User: The target is a type II toxin-antitoxin system RelE/ParE family toxin from Blastopirellula.

Target sequence: MSRLRYSADAKTDLTNIAAHIAGDEPIAARRWLSKLREKCRFIASQPDIGDVREELGSDIRATALGRYVIYFRHRASGVEIVRILPGDCDPMYQQL

Starting binder: HNMSVEEIRKKIKRLIYEGDELEIEVREGKDGIYIVLTFPFDDPDRPAEVMAVPLEDFIKINQ

Predicted complex (target, then binder):
């Protein structure tokens, strides 16, 4: 059974993004969180999705969610969400 | 007793490092909108930690 986990940095990214969206419109934050959960479940169920991003680290893959990019890797026990960053953010300057 | 924004920020940071997952929900209560954070743990004998944070405080935690 595939597990879904978040790194500490990804959890921080998640709270920051949710707070940012909720500051503008709380209903939008609820919708975004729902879409995020659906996408993460899909990532956990489909081992080949996303683009391989080896330059960012071993086994790193990326897929979009709106204006954000989800960075993840497959582990023996499932999927780890590594970071969630704005699409215009250069991941080479972020710690993965 | 209500937690200050700083106390909330510190607790969230601690729970982020203690747990493997984070669940966030937006909930409407009698007194306004709350952000409900759930921190499950790998230890099956340790219950998940749940925080209900008023929206106004949640927005401030990263300022």
């Amino acid at each position: 059974m595939s597990r879904l986990r978040y790194s500490a940095d990804a959890k921080t990214d998640l709270t920051n993004i949710a707070a940012h969206i909720a500051g503008d419109e709380p209903i939008a934050a609820r919708r975004w969180l729902s879409k995020l959960r659906e996408k993460c479940r899909f990532i956990a169920s489909q081992p080949d999705i996303g683009d391989v991003r080896e330059e960012l680290g071993s086994d790193i893959r990326a897929t979009a969610l709106g204006r954000y990019v989800i960075y993840f890797r497959h582990r023996a026990s499932g999927v780890e969400i590594v970071r969630i960053l704005p699409g215009d953010c250069d991941p080479m300057y972020q710690q993965l | 007793h209500n937690m200050s924004v700083e106390e909330i920020r510190k607790k969230i940071k601690r729970l982020i490092y203690e747990g493997d997952e984070l669940e966030i929900e937006v909930r409407e209560g009698k007194d306004g909108i709350y952000i409900v954070l759930t921190f499950p743990f790998d230890d099956p004998d340790r219950p998940a930690e749940v925080m209900a944070v008023p929206l106004e405080d949640f927005i401030k935690i990263n300022q």

Expert: Every structure and every effect on binding here is predicted by computation rather than measured.

User: Where does the binder mutant Gly19Ser land relative to the starting design?

Expert: Above it, in predicted binding. This loop position makes the same backbone hydrogen bond to the target's Lys11 with either residue. Elsewhere, binder Ile24 gains contact with target Ala18, and binder Asn62 moves its hydrogen bond from target Asn16 to Thr15. Serine is less flexible than glycine and may steady the loop. This mutant becomes the template for further mutations.

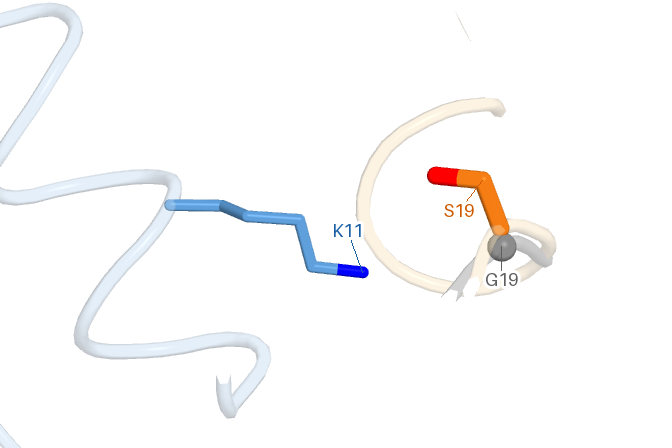
Gly19Ser beside target Lys11, with the old side chain in gray, the new one in orange and target residues in blue. Only one of the repeated predictions is pictured each time, with dashes for its possible hydrogen bonds; only those that persist from model to model count as bonds in the text.

User: Is binding gained or reduced with Glu21Gln and Phe58Leu?

Expert: Neither; predicted binding is about the same, so the template stays. Gln21, in the binder's first strand, adds a hydrogen bond to the backbone of target Leu4. In the second helix, Phe58 covers target Thr15, Ala18 and Ala19, whereas leucine reaches only Ala19. A gain may offset a loss, but the two effects cannot be separated.

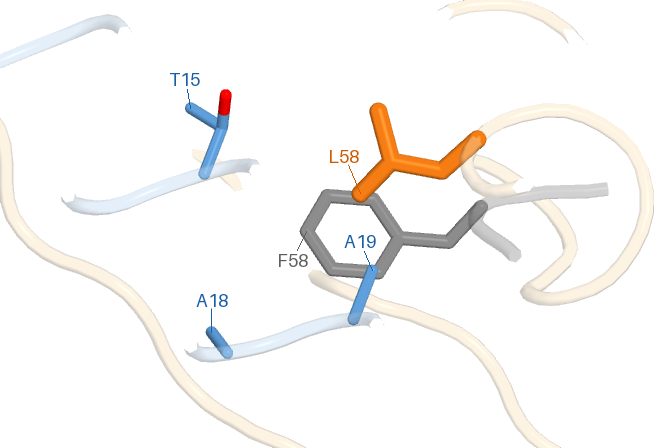
Phe58Leu with target Thr15, Ala18 and Ala19.

User: Would Ile16Tyr make the binder worse or better?

Expert: Worse, by prediction. Tyrosine keeps this first-helix position's contacts with target Ala8 and Lys11, and adds contact with Thr12 and a hydrogen bond to Thr15. However, binder Leu22, Ile24 and Val26 lose their contacts with target Leu14, Ala18 and Arg30, respectively. The bulky ring may gain its new contacts by shifting the binder's first strand.

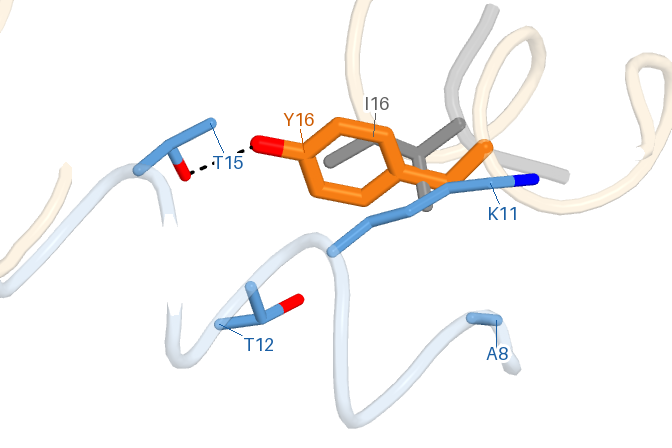
Ile16Tyr with target Ala8, Lys11, Thr12 and Thr15.

User: Is Val26Asn worse at binding than the template?

Expert: Yes, it is predicted to be far worse. Val26, in the first strand, rests against target Pro26, Ala29 and Arg30, and makes a backbone hydrogen bond to that arginine. With asparagine, no reliable binding arrangement emerges. A polar amide is probably costly to bury against this largely nonpolar patch.

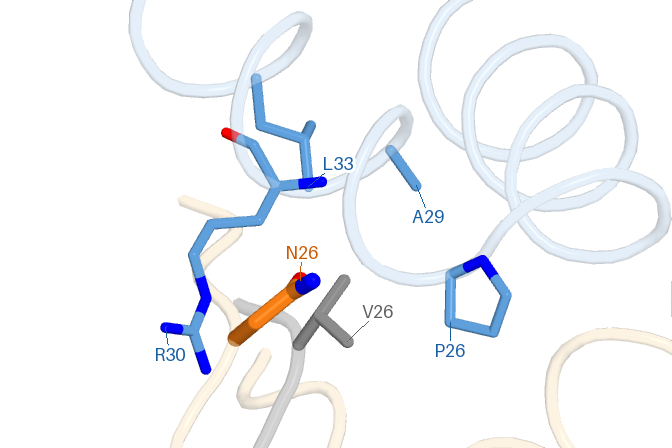
Val26Asn with target Pro26, Ala29, Arg30 and Leu33.

User: Is binding better after Leu55Glu, or not?

Expert: It is not; the prediction is much worse. Leu55, in the second helix, touches target Ala22, while glutamate lies against target Pro26 instead. Binder Val26 loses its hydrogen bond to target Arg30, and a new salt bridge from binder Glu23 to target Arg37 does not compensate. Alanine and proline offer a carboxylate no charged partner, which likely explains the penalty.

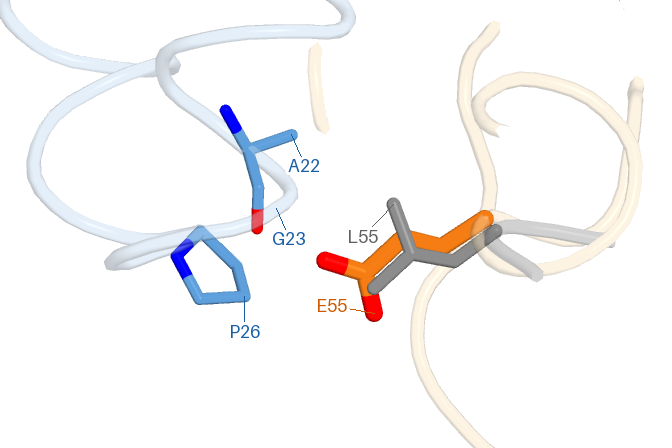
Leu55Glu with target Ala22, Gly23 and Pro26.

User: Rank Ser19Phe against the template: which binds more strongly?

Expert: The template is expected to bind far more strongly. Serine's backbone bonds to target Lys11, but the phenylalanine mutant cannot be placed on the target with any certainty. Since glycine and serine both fit, the loop may lack room for a large ring.

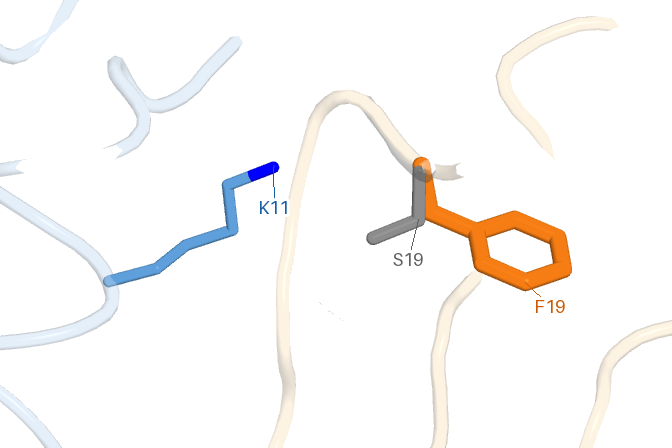
Ser19Phe laid onto the template's pose, beside target Lys11.

User: Where does Phe58Ile land relative to the template?

Expert: Far below it in the prediction. Isoleucine still touches target Thr15 and Ala19 but misses Ala18, and the binder's first strand loses contact with target Leu14, Ala18 and Ala29. Leucine keeps fewer of this position's contacts yet fares better, albeit alongside Glu21Gln, so lost contact alone is an incomplete explanation. Isoleucine's branching next to the backbone may suit this helix poorly.

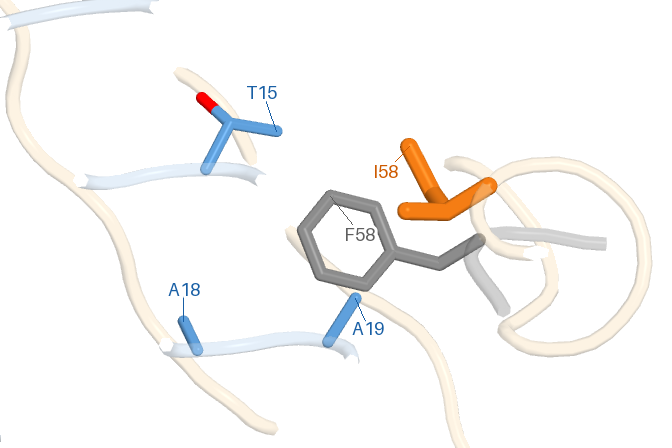
Phe58Ile with target Thr15, Ala18 and Ala19.

User: Is binding gained or reduced with Tyr17Gln and Glu21Tyr?

Expert: Gained, according to the prediction. Gln17, in the first helix, gives up most of tyrosine's contact with target Ala8. At position 21, glutamate only grazes the target, whereas tyrosine lies against its Leu4, Arg5 and Tyr6. Binder Ser19 also adds a second hydrogen bond to target Lys11. A broad ring covering the target's strand is a plausible benefit, though neither mutation is tested alone. Both enter the template.

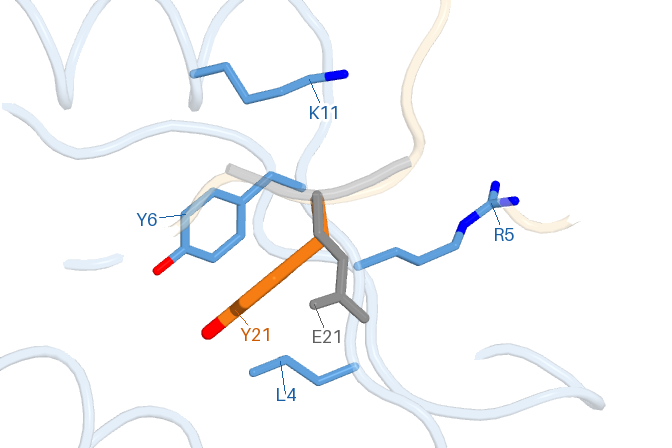
Glu21Tyr with target Leu4, Arg5, Tyr6 and Lys11.

User: Would Phe58Asn make the binder worse or better?

Expert: Much worse, as modelled, with no dependable bound structure. Asparagine is small and polar, so it probably cannot replace the ring's nonpolar cover over target Thr15, Ala18 and Ala19.

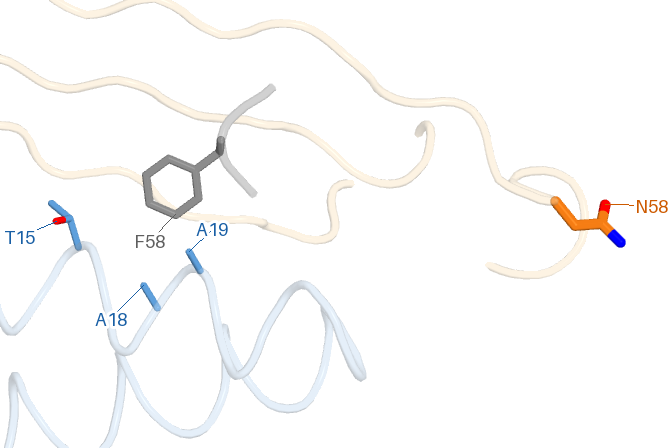
Phe58Asn laid onto the template's pose, with target Thr15, Ala18 and Ala19.

User: Is the mutant with Ile24Leu and Ile59Arg worse at binding than the template?

Expert: Yes, its predicted binding is worse. Ile24, in the first strand, touches target Leu14, Thr15, Ala18 and Leu33; leucine keeps only the two leucines. Arg59, in the second helix, meets target Gly23 as isoleucine does, and binder Ser19 loses its second bond to target Lys11. Isoleucine's shape may fill the site at 24 better, but the new charge could also contribute.

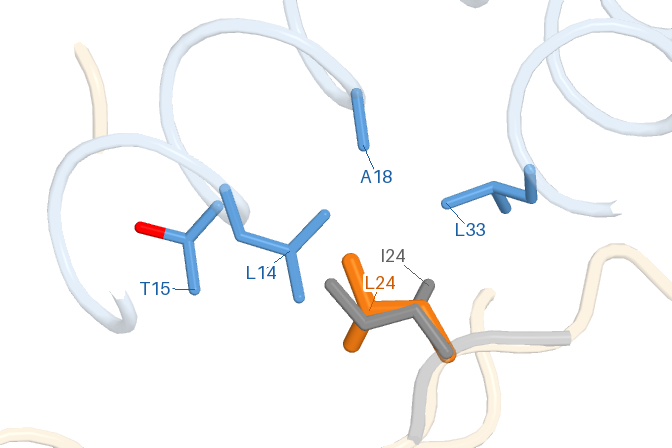
Ile24Leu with target Leu14, Thr15, Ala18 and Leu33.

User: Is binding better after Ile24Asn and Asn62Leu, or not?

Expert: No, it is predicted to be far worse, and no convincing complex forms. The pair puts a polar group into Ile24's hydrophobic site and removes the amide of Asn62, which sits in the second helix against target Asn16 and Ala19. Burying Asn24 seems the likelier problem, although either mutation could be responsible.

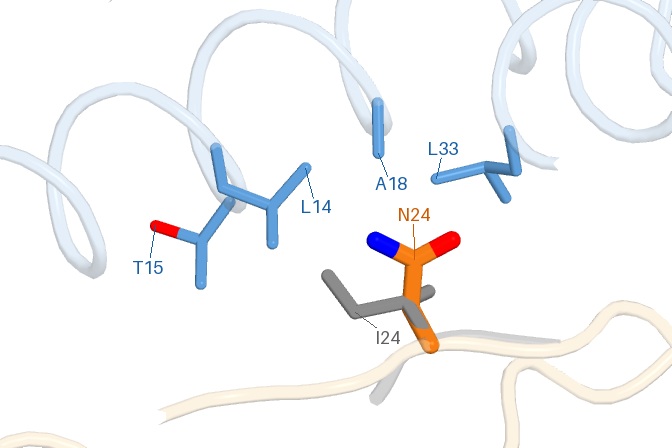
Ile24Asn laid onto the template's pose, with target Leu14, Thr15, Ala18 and Leu33.

User: Rank Ser4Thr against the template: which binds more strongly?

Expert: Neither; they look equivalent in the prediction. This loop position makes no lasting contact with the target as serine or threonine, so an extra methyl group plausibly matters little. The template keeps serine.

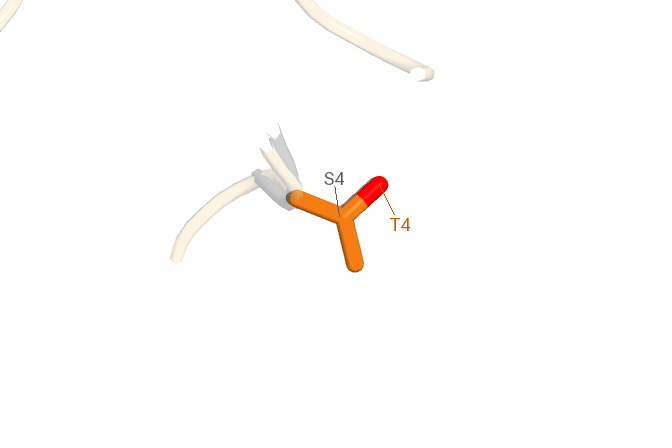
Ser4Thr, with no target residue close enough to be drawn.

User: Where does the mutant with Ile16Val and Ser19Gln land relative to the template?

Expert: Far below it, in computed binding. Val16 retains the contacts with target Ala8 and Lys11, while Gln19 keeps the backbone bond to Lys11 but loses serine's additional one. Binder Tyr21, Ile24 and Asn62 also lose contact with target Tyr6, Ala18 and Ala19, respectively. The result fits a preference for a small residue at 19, though the shorter valine may share the blame.

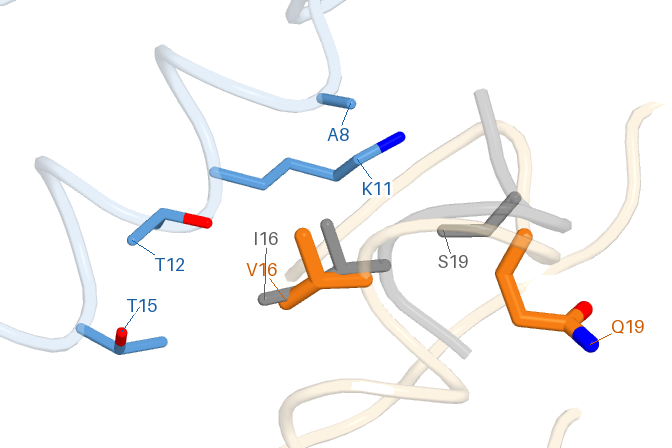
Ile16Val and Ser19Gln with target Ala8, Lys11, Thr12 and Thr15.

User: Is binding gained or reduced with Ile59Ser?

Expert: Greatly reduced, by prediction. Isoleucine rests on target Gly23, whereas serine makes no consistent contact. Binder Val26 also shifts from target Ala29 and Arg30 toward Ala22. Because glycine has no side chain, the binder probably has to supply the bulk that closes this part of the interface.

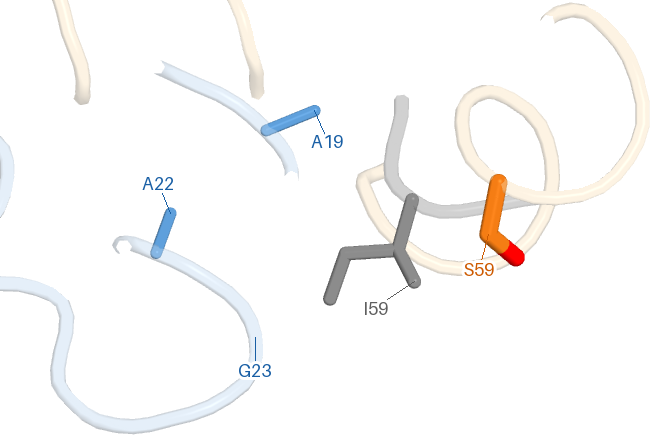
Ile59Ser with target Ala19, Ala22 and Gly23.

User: Would Leu22Val and Asn62Glu make the binder worse or better?

Expert: Worse, as predicted. Leu22, in the first strand, spans target Lys11 and Leu14, but valine reaches only Lys11. Glu62 keeps contact with target Asn16 and loses Ala19. Binder Ser19 also loses its second bond, and Tyr21 slips off target Leu4. Both mutations thin the interface, so neither can be singled out.

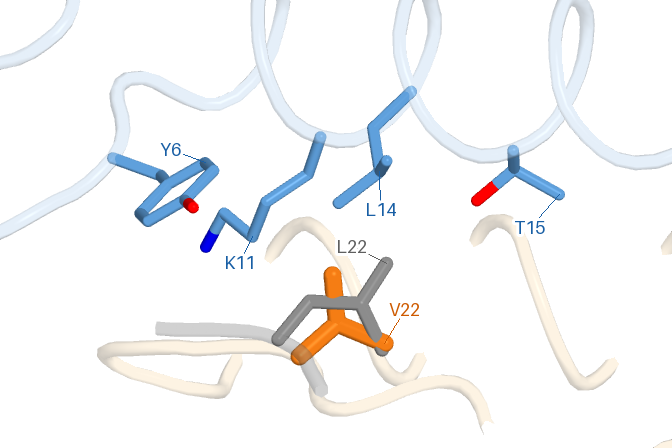
Leu22Val with target Tyr6, Lys11, Leu14 and Thr15.

User: Is Pro40Lys worse at binding than the template?

Expert: No, it is predicted to be better, and it is carried forward. Neither residue at this second-strand position stays in contact with the target, though binder Glu23 gains contact with target Arg37. Replacing proline restores a backbone NH and might let the strand settle, but the contacts do not clearly explain the gain.

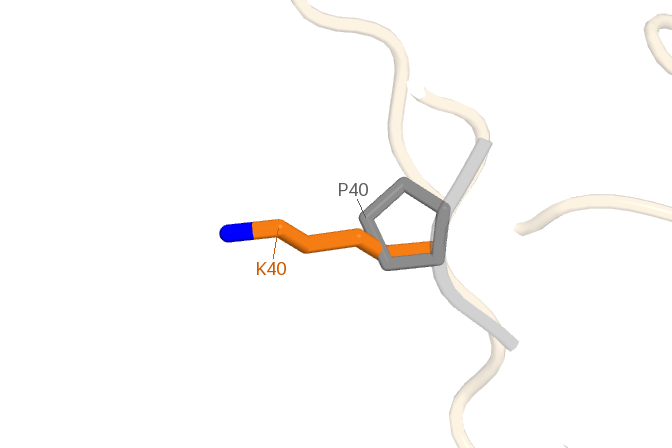
Pro40Lys, with no target residue close enough to be drawn.

User: Which design is best overall, and what does this target want from a binder?

Expert: The best carries Tyr17Gln, Gly19Ser, Glu21Tyr and Pro40Lys. It is predicted to bind far better than the starting design, with a confidently modelled interface.

Final binder: HNMSVEEIRKKIKRLIQESDYLEIEVREGKDGIYIVLTFKFDDPDRPAEVMAVPLEDFIKINQ

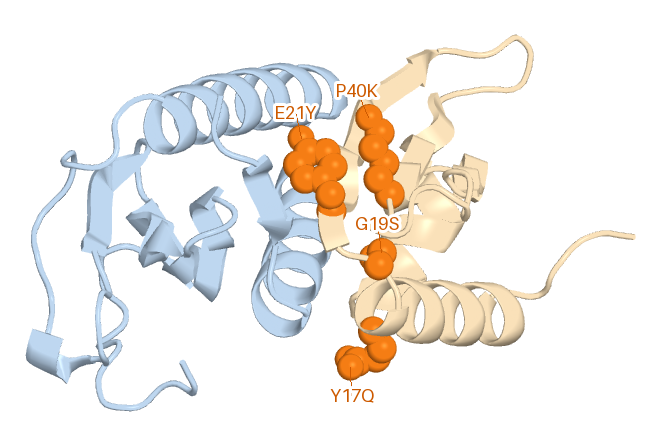
The final complex, with the target in pale blue, the binder in pale orange and side chains that differ from the start as orange spheres.

The predictions favor closely fitting nonpolar side chains along the target's helices. In the binder's first strand, these are Leu22 against target Lys11 and Leu14, Ile24 among Leu14, Thr15, Ala18 and Leu33, and Val26 against Ala29 and Arg30. In its second helix, they are Leu55 on target Ala22, Phe58 over Thr15, Ala18 and Ala19, and Ile59 on Gly23. Evidence for positions 22 and 24 comes only from paired mutations.

Near target Lys11, the predictions favor isoleucine at binder position 16 and a small serine at 19. They also favor Tyr21 against the target's strand, at least together with Gln17, and lysine over proline at 40. The final model includes a backbone hydrogen bond from binder Asp20 to target Tyr6, and salt bridges from binder Glu23 to target Arg37 and from binder Asp42 to target Arg3 and Arg5, though no mutation tests these.

The predictions disfavor large residues at binder position 19, tyrosine at 16, isoleucine at 58 and, most consistently, small polar or acidic replacements at the nonpolar positions 26, 55, 58 and 59.